Substitutions in an antibody Fv against a DPANN (2Fe-2S)-binding protein

The target was a (2Fe-2S)-binding protein from the DPANN group: MPKIISAKTKESIEVKEGEKIRDACEKLGVPFCCTNGLCGTCMIDIIEGEKNLSELTESEIDMERDKKHRLGCQCKIKNGDVKISF

The starting Fv, with its heavy chain (HC) and light chain (LC) each numbered sequentially, was: VH: QVQLQESGPGLVKPSETLSLTCTVSGYSISPRFSYGWIRQPPGKGLEWIGSIYYRGDTVYNPSLKTRVTISVDTSKNQFSLKLSSVTAADTAVYYCARFPALAIRRISNDPDLDEIWGQGTMVTVSS VL: QSALTQPPSASGSPGQSVTISCTGTSSDVGYYNYVSWYQQHPGKAPKLMIYEVSKRSSGVPDRFSGSKSGNTASLTVSGLQAEDEADYYCSSLAKDAQHVFGGGTKLTVL

Predicted complex (target, then binder):
Amino acid sequence: MPKIISAKTKESIEVKEGEKIRDACEKLGVPFCCTNGLCGTCMIDIIEGEKNLSELTESEIDMERDKKHRLGCQCKIKNGDVKISF
Amino acid sequence: QVQLQESGPGLVKPSETLSLTCTVSGYSISPRFSYGWIRQPPGKGLEWIGSIYYRGDTVYNPSLKTRVTISVDTSKNQFSLKLSSVTAADTAVYYCARFPALAIRRISNDPDLDEIWGQGTMVTVSS
Amino acid sequence: QSALTQPPSASGSPGQSVTISCTGTSSDVGYYNYVSWYQQHPGKAPKLMIYEVSKRSSGVPDRFSGSKSGNTASLTVSGLQAEDEADYYCSSLAKDAQHVFGGGTKLTVL
């Protein structure tokens, strides 16, 4: 099962393939202040596995994100692990 | 040049709703900024009321949250404040402002990303 | 969210330096590098002087400088001039995207 891994703590949370990573990010300590992600508090750096995340959303494009700088509320996991920093 | 201008009634009766509009000119409301309301009671400090983002997400000061609604109308290039059930304690100068959004990289000397405030409008709550 | 703590007043003579502190928590001043300082003369709107901890707003002289260590931000005004007499406010963006202001410091030039 794919995992979201904190680069700082080495903790990991399993996320079912195709599911949102928001809850895993929140358990790892990523702050969330709004439902649609445009506040920017859920921004995460992708240390490894950027190709294992879904495509950039319209909200992420609006916030000038790229493959290595995502919003934790906008991503779904594919079939591989992802290591994040925040 | 980008300007923000507050408008609305300067006198509001107790228990009624304070309603203000901020008109943005020289720049279209965009995802690059949050749009906020700040107030200052006479002789007192600055208090942030809340902010709104381009797609309508809001963040409010917890002390005011139950009485505050902030909205945005991108077609009119305006955002607004409603503060319900006002008392004399809500008498203040009210400012609108745009703040560079947290996720947007701000480059020094880029005027397109400047934080900008309105001149402020006095609202008095009195019978 | 409690206000950031600033001294109520500060003073210095012309040509001296004064430092104003702004103390918050690890959830605000200590979380993001999103700390601002505002100058306010009587009857006027606040003027942004410093943003992102240490960056000067356009037109602000380099005798105004900002820094941060842990949960405390500082504004230093060097080469004090009479026109620097004003109220000064800090603000921080908190972890939860709230803006938190300090209580203000009245700077007197002696």

All structures and binding outcomes here were computed predictions, and none was measured in an experiment.

1. The first candidate combined Y to R at HC position 53 with K to I at LC position 95. HC Y53, in CDR-H2, had rested against target L38 and C39, and LC K95, in CDR-L3, against target P31. The pair was likely a large setback and was dropped. HC R53 kept both neighbours, reached target M63 and hydrogen-bonded to the target L38 backbone, while LC I95 only grazed target P31 and T41. A charge among nonpolar residues, looser packing on the proline, or both could have been responsible.

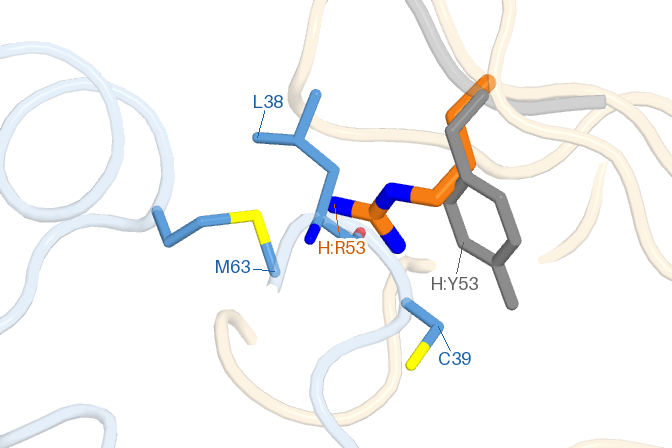
Y to R at HC position 53, with the old side chain gray, the new one orange, and target L38, C39 and M63 blue. Throughout, dashed lines are the polar contacts of just the one model drawn; some don't hold up in repeat predictions, and the text doesn't count them.

2. Next came R to K at HC position 55, where the arginine had touched target L38 and formed salt bridges with target E58 and D62. This conservative CDR-H2 substitution left predicted binding about as it was, and the arginine stayed. Lysine preserved both salt bridges and the leucine contact, suggesting that a positive charge on a long side chain mattered more than its exact shape.

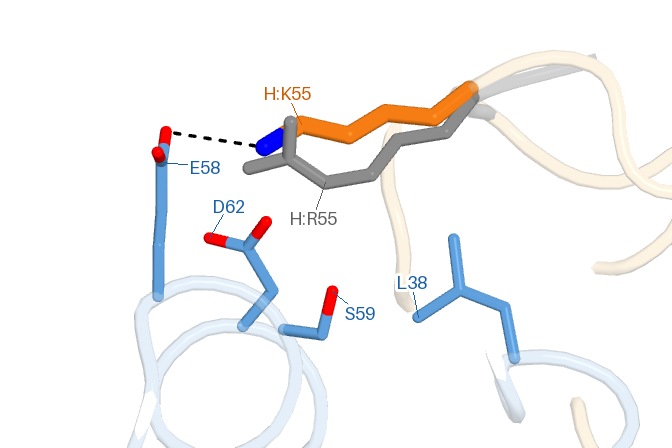
R to K at HC position 55, with target L38, E58, S59 and D62.

3. This candidate paired Y to V at HC position 53 with A to Q at HC position 103. The tyrosine had covered target L38 and C39, while the alanine, in CDR-H3, had touched target M63 and made a backbone hydrogen bond to target R65. Predicted affinity turned out far lower, and neither substitution was kept. The complex could not be modelled reliably, so there were no new contacts to inspect. Valine may have been too short, or glutamine too bulky.

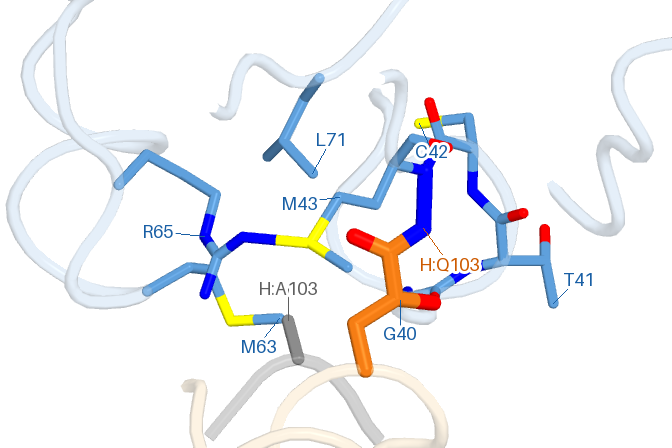
A to Q at HC position 103, with target residues including G40, M43, M63 and R65.

4. D to Y at HC position 57 replaced a CDR-H2 aspartate that lay against target C34 and N36 and hydrogen-bonded to the latter. The variant lost predicted affinity and was set aside. Tyrosine spread over target C33, C34, L38 and C39 and bonded to the C33 backbone, while HC I107 reached target H69. The added contacts apparently did not make up for losing a small polar partner for target N36.

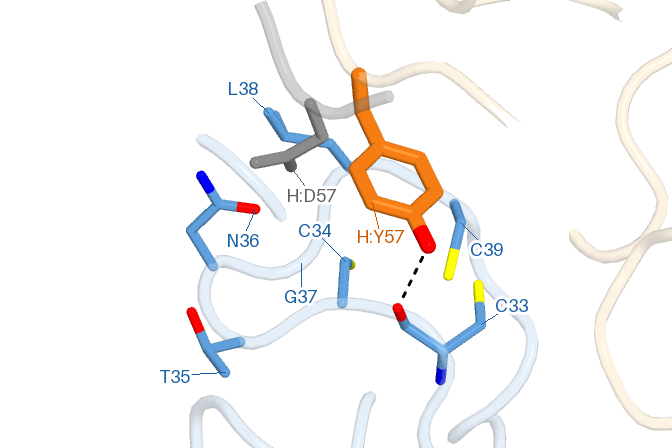
D to Y at HC position 57, with the target loop from C33 to C39.

5. R to G at HC position 32 changed the CDR-H1 residue that formed a salt bridge with target E64. The mutant was expected to bind far less avidly than the best design so far, still the starting Fv, and was discarded. No dependable binding orientation emerged. Glycine could not supply the charge pair, and its flexibility may also have loosened the loop.

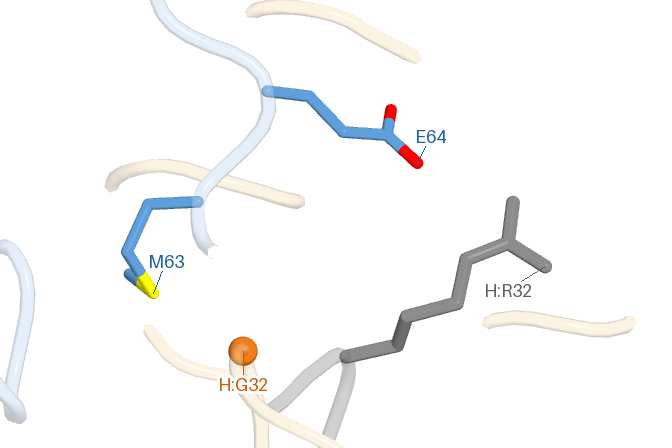
R to G at HC position 32, with target M63 and E64.

6. R to N at HC position 32 was tried with Y to F at HC position 53. The arginine had paired with target E64, and the tyrosine had contacted target L38 and C39. Together they were likely a major setback, and were not retained. The Fv's placement was too uncertain to read contacts from. Loss of the salt bridge would fit the glycine result, although removing the tyrosine hydroxyl could also have contributed.

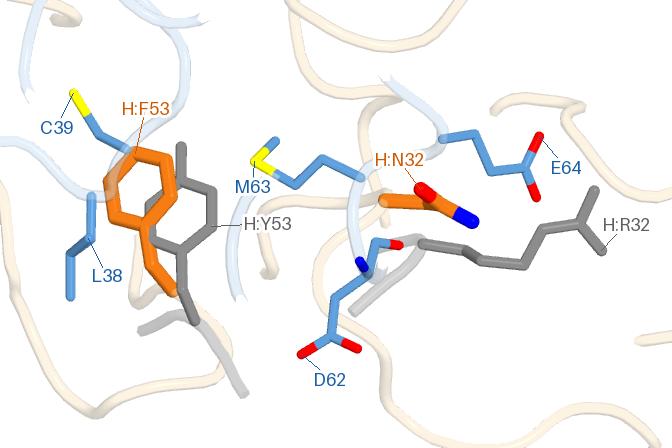
Y to F at HC position 53 and R to N at HC position 32, with target L38, C39, D62, M63 and E64.

7. A to Y at LC position 97 enlarged a residue that had only brushed target C33, C39 and T41. This CDR-L3 substitution weakened predicted binding, so the alanine remained. The ring settled against target C33, G40 and T41, with a hydrogen bond to the G40 backbone. HC D57 traded packing on target N36 for L38, and HC I107 gained target E64, but HC L102 lost target T41 and HC A103 lost target M63. The ring seemed to win its contacts at the expense of the HC's fit.

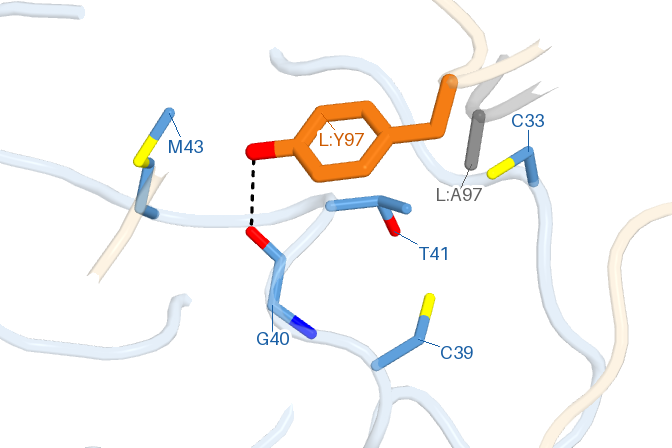
A to Y at LC position 97, with target C33, C39, G40, T41 and M43.

8. The next candidate joined R to Y at HC position 55 with A to W at LC position 97. The arginine had bridged target E58 and D62, and the alanine had sat lightly by target C33, C39 and T41. Computed affinity came out much lower, and the starting Fv stood. No trustworthy arrangement of the complex was found. Losing the positive charge and crowding the cysteine-rich target loop were both plausible causes, which this pair could not separate.

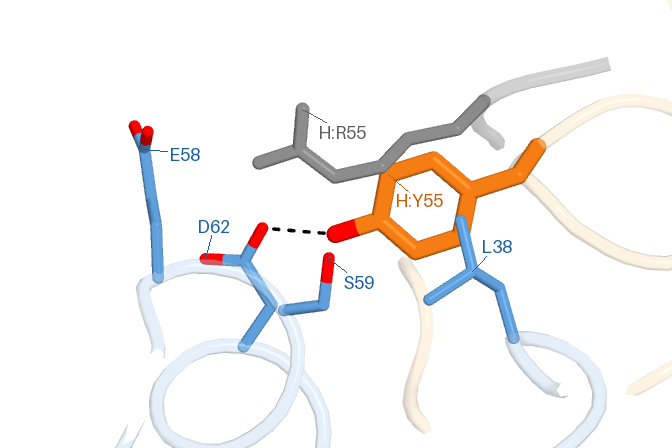
R to Y at HC position 55, with target L38, E58, S59 and D62.

9. R to Y at HC position 106 altered a CDR-H3 residue with no consistent hold on the target. The variant gained predicted affinity and became the best design so far. Tyrosine lay against target M43, while HC R55 picked up target N36 and HC I107 picked up target E64. Aromatic rings generally sit well against methionine, and this one probably added useful contact without sacrificing an existing interaction.

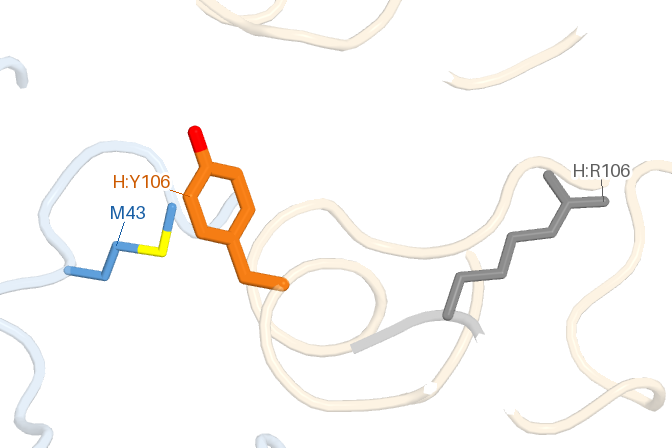
R to Y at HC position 106 beside target M43, with the old binder laid onto the new pose.

10. With HC Y106 in place, R to G at HC position 32 was tried again, replacing the salt-bridge partner of target E64. The mutant was predicted to bind much less tightly than the best design so far and was dropped. Once more the Fv could not be placed with confidence. The new CDR-H3 contact evidently could not stand in for this arginine.

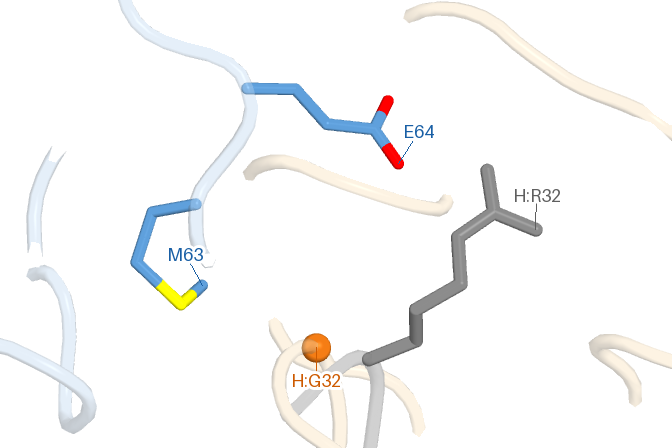
R to G at HC position 32 near target M63 and E64, with the variant laid onto the earlier design's pose.

11. Y to T at LC position 32 shortened a CDR-L1 residue in glancing contact with target P31 and T41. It was likely a setback, and the tyrosine was kept. The Fv shifted, leaving threonine just within reach of target C33. LC Y31 gained packing and a backbone hydrogen bond with target F32, but HC Y53 lost target C39 and HC R55 lost target N36 and L38. Despite touching little, the original ring may have helped set the angle of the whole Fv.

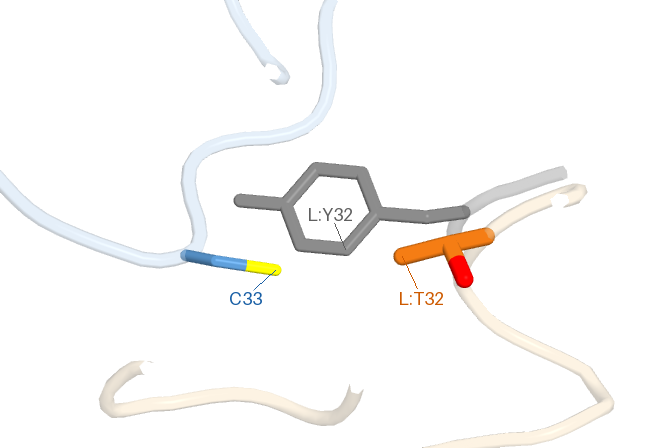
Y to T at LC position 32 near target C33, with the old binder laid onto the new pose.

12. L to R at HC position 102 replaced a CDR-H3 leucine that leaned on target T41 and M43. Modelled affinity proved far lower, and the substitution was rejected. Arginine still touched target M43 and hydrogen-bonded to its backbone, but the Fv moved. Among other changes, HC D57 lost its bond to the target N36 backbone and LC K95 left target P31. A long, charged side chain probably could not fit here without displacing its neighbours.

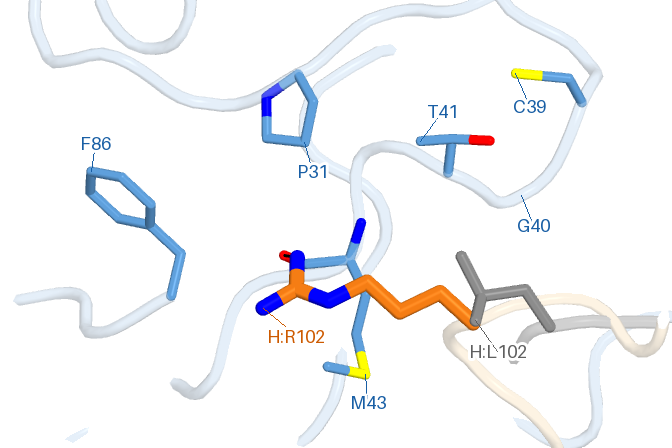
L to R at HC position 102, with target P31, C39, G40, T41, M43 and F86.

13. L to I at HC position 102 was combined with Y to W at LC position 31. The leucine had contacted target T41 and M43, and the CDR-L1 tyrosine target P31. This variant gained predicted affinity, and both substitutions were carried forward. Tryptophan spanned target P31 and F86, while isoleucine only skimmed target C39, G40 and M43. HC A103 now met target G40, and HC Y106 added packing and a hydrogen bond with target D45, though HC R55 lost target N36. The benefit could have come from the broader ring, a resettled CDR-H3, or both.

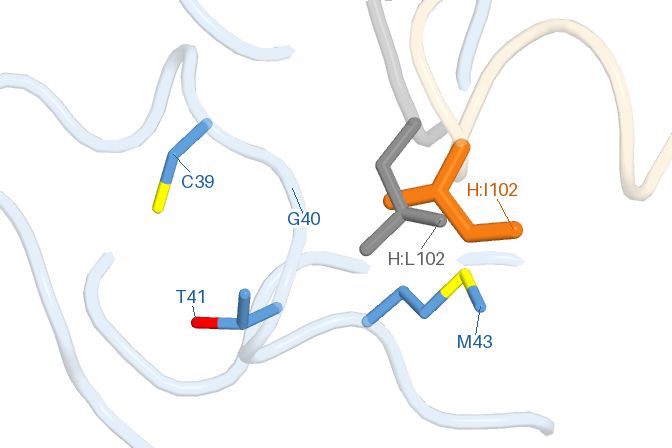
L to I at HC position 102, with target C39, G40, T41 and M43.

14. A to N at HC position 101 lengthened a CDR-H3 residue that had scarcely reached target M63. The mutant was expected to bind more avidly than the best design so far, and took its place. Asparagine made fuller contact with target M63, while HC I107 lost touch with target R65. With no new hydrogen bond to the target, better filling of the space beside the methionine was the likeliest explanation.

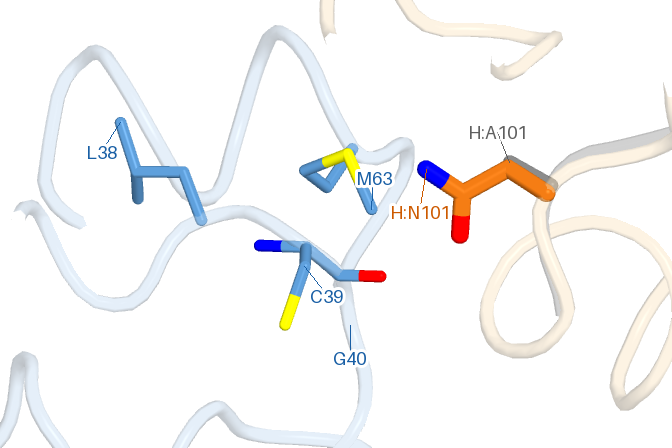
A to N at HC position 101, with target L38, C39, G40 and M63.

15. D to N at HC position 57 replaced an aspartate that touched target C34 and N36 and hydrogen-bonded to target N36 and the backbones of N36 and L38. This charge-removing substitution left predicted binding essentially unchanged and was not adopted. Asparagine kept the packing and the bond to target N36, but not the two backbone bonds. Read alongside the tyrosine result, this suggested that compact size and polarity mattered more than negative charge.

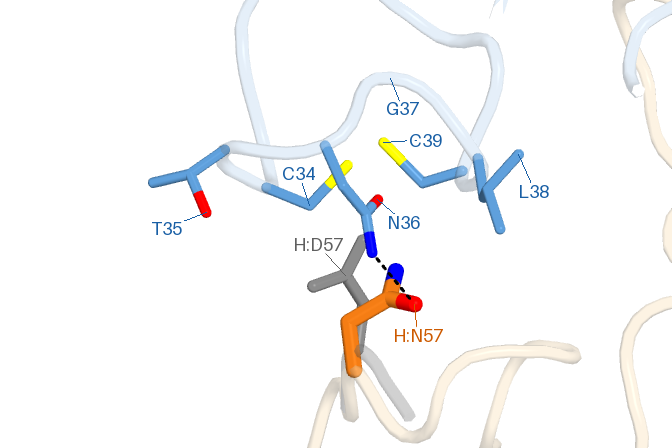
D to N at HC position 57, with the target loop from C34 to C39.

The best design overall was candidate 14, predicted to bind far better than the starting Fv, with a confidently modelled interface. It carried A to N at HC position 101, L to I at HC position 102, R to Y at HC position 106 and Y to W at LC position 31.

Its sequence was: VH: QVQLQESGPGLVKPSETLSLTCTVSGYSISPRFSYGWIRQPPGKGLEWIGSIYYRGDTVYNPSLKTRVTISVDTSKNQFSLKLSSVTAADTAVYYCARFPNIAIRYISNDPDLDEIWGQGTMVTVSS VL: QSALTQPPSASGSPGQSVTISCTGTSSDVGWYNYVSWYQQHPGKAPKLMIYEVSKRSSGVPDRFSGSKSGNTASLTVSGLQAEDEADYYCSSLAKDAQHVFGGGTKLTVL

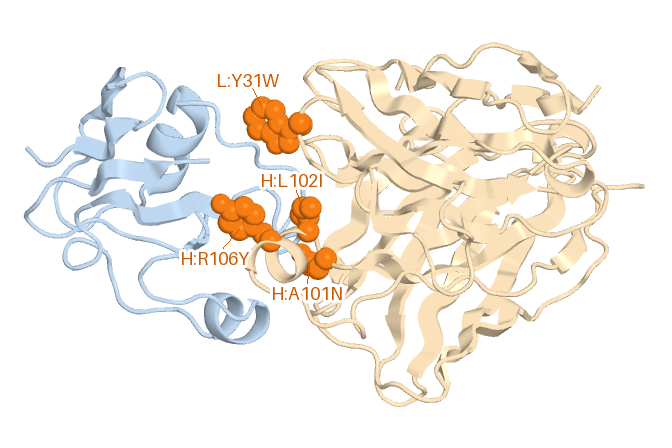
The whole final complex, with the target pale blue, the binder pale orange and the side chains that differ from the start as orange spheres.

Against this target, the predictions favored positive charges facing the acidic residues: arginine at HC 32 for target E64, and arginine or lysine at HC 55 for target E58 and D62. Along the cysteine-rich loop, they favored aspartate or asparagine at HC 57 for target N36. Tyrosine remained the safest choice at HC 53, beside target C39, although it was never changed alone.

CDR-H3 carried much of the packing, with HC N101 and I104 on target M63, HC A103 on target G40 and M43, and the aromatic HC Y106 on target M43 and D45. Isoleucine at HC 102 and tryptophan at LC 31 were favored as a pair, the tryptophan joining LC K95 on target P31. The predictions argued against removing the HC 32 arginine, putting arginine at HC 102, shrinking LC Y32, or placing large rings at HC 57 or LC 97, even where those rings made new contacts.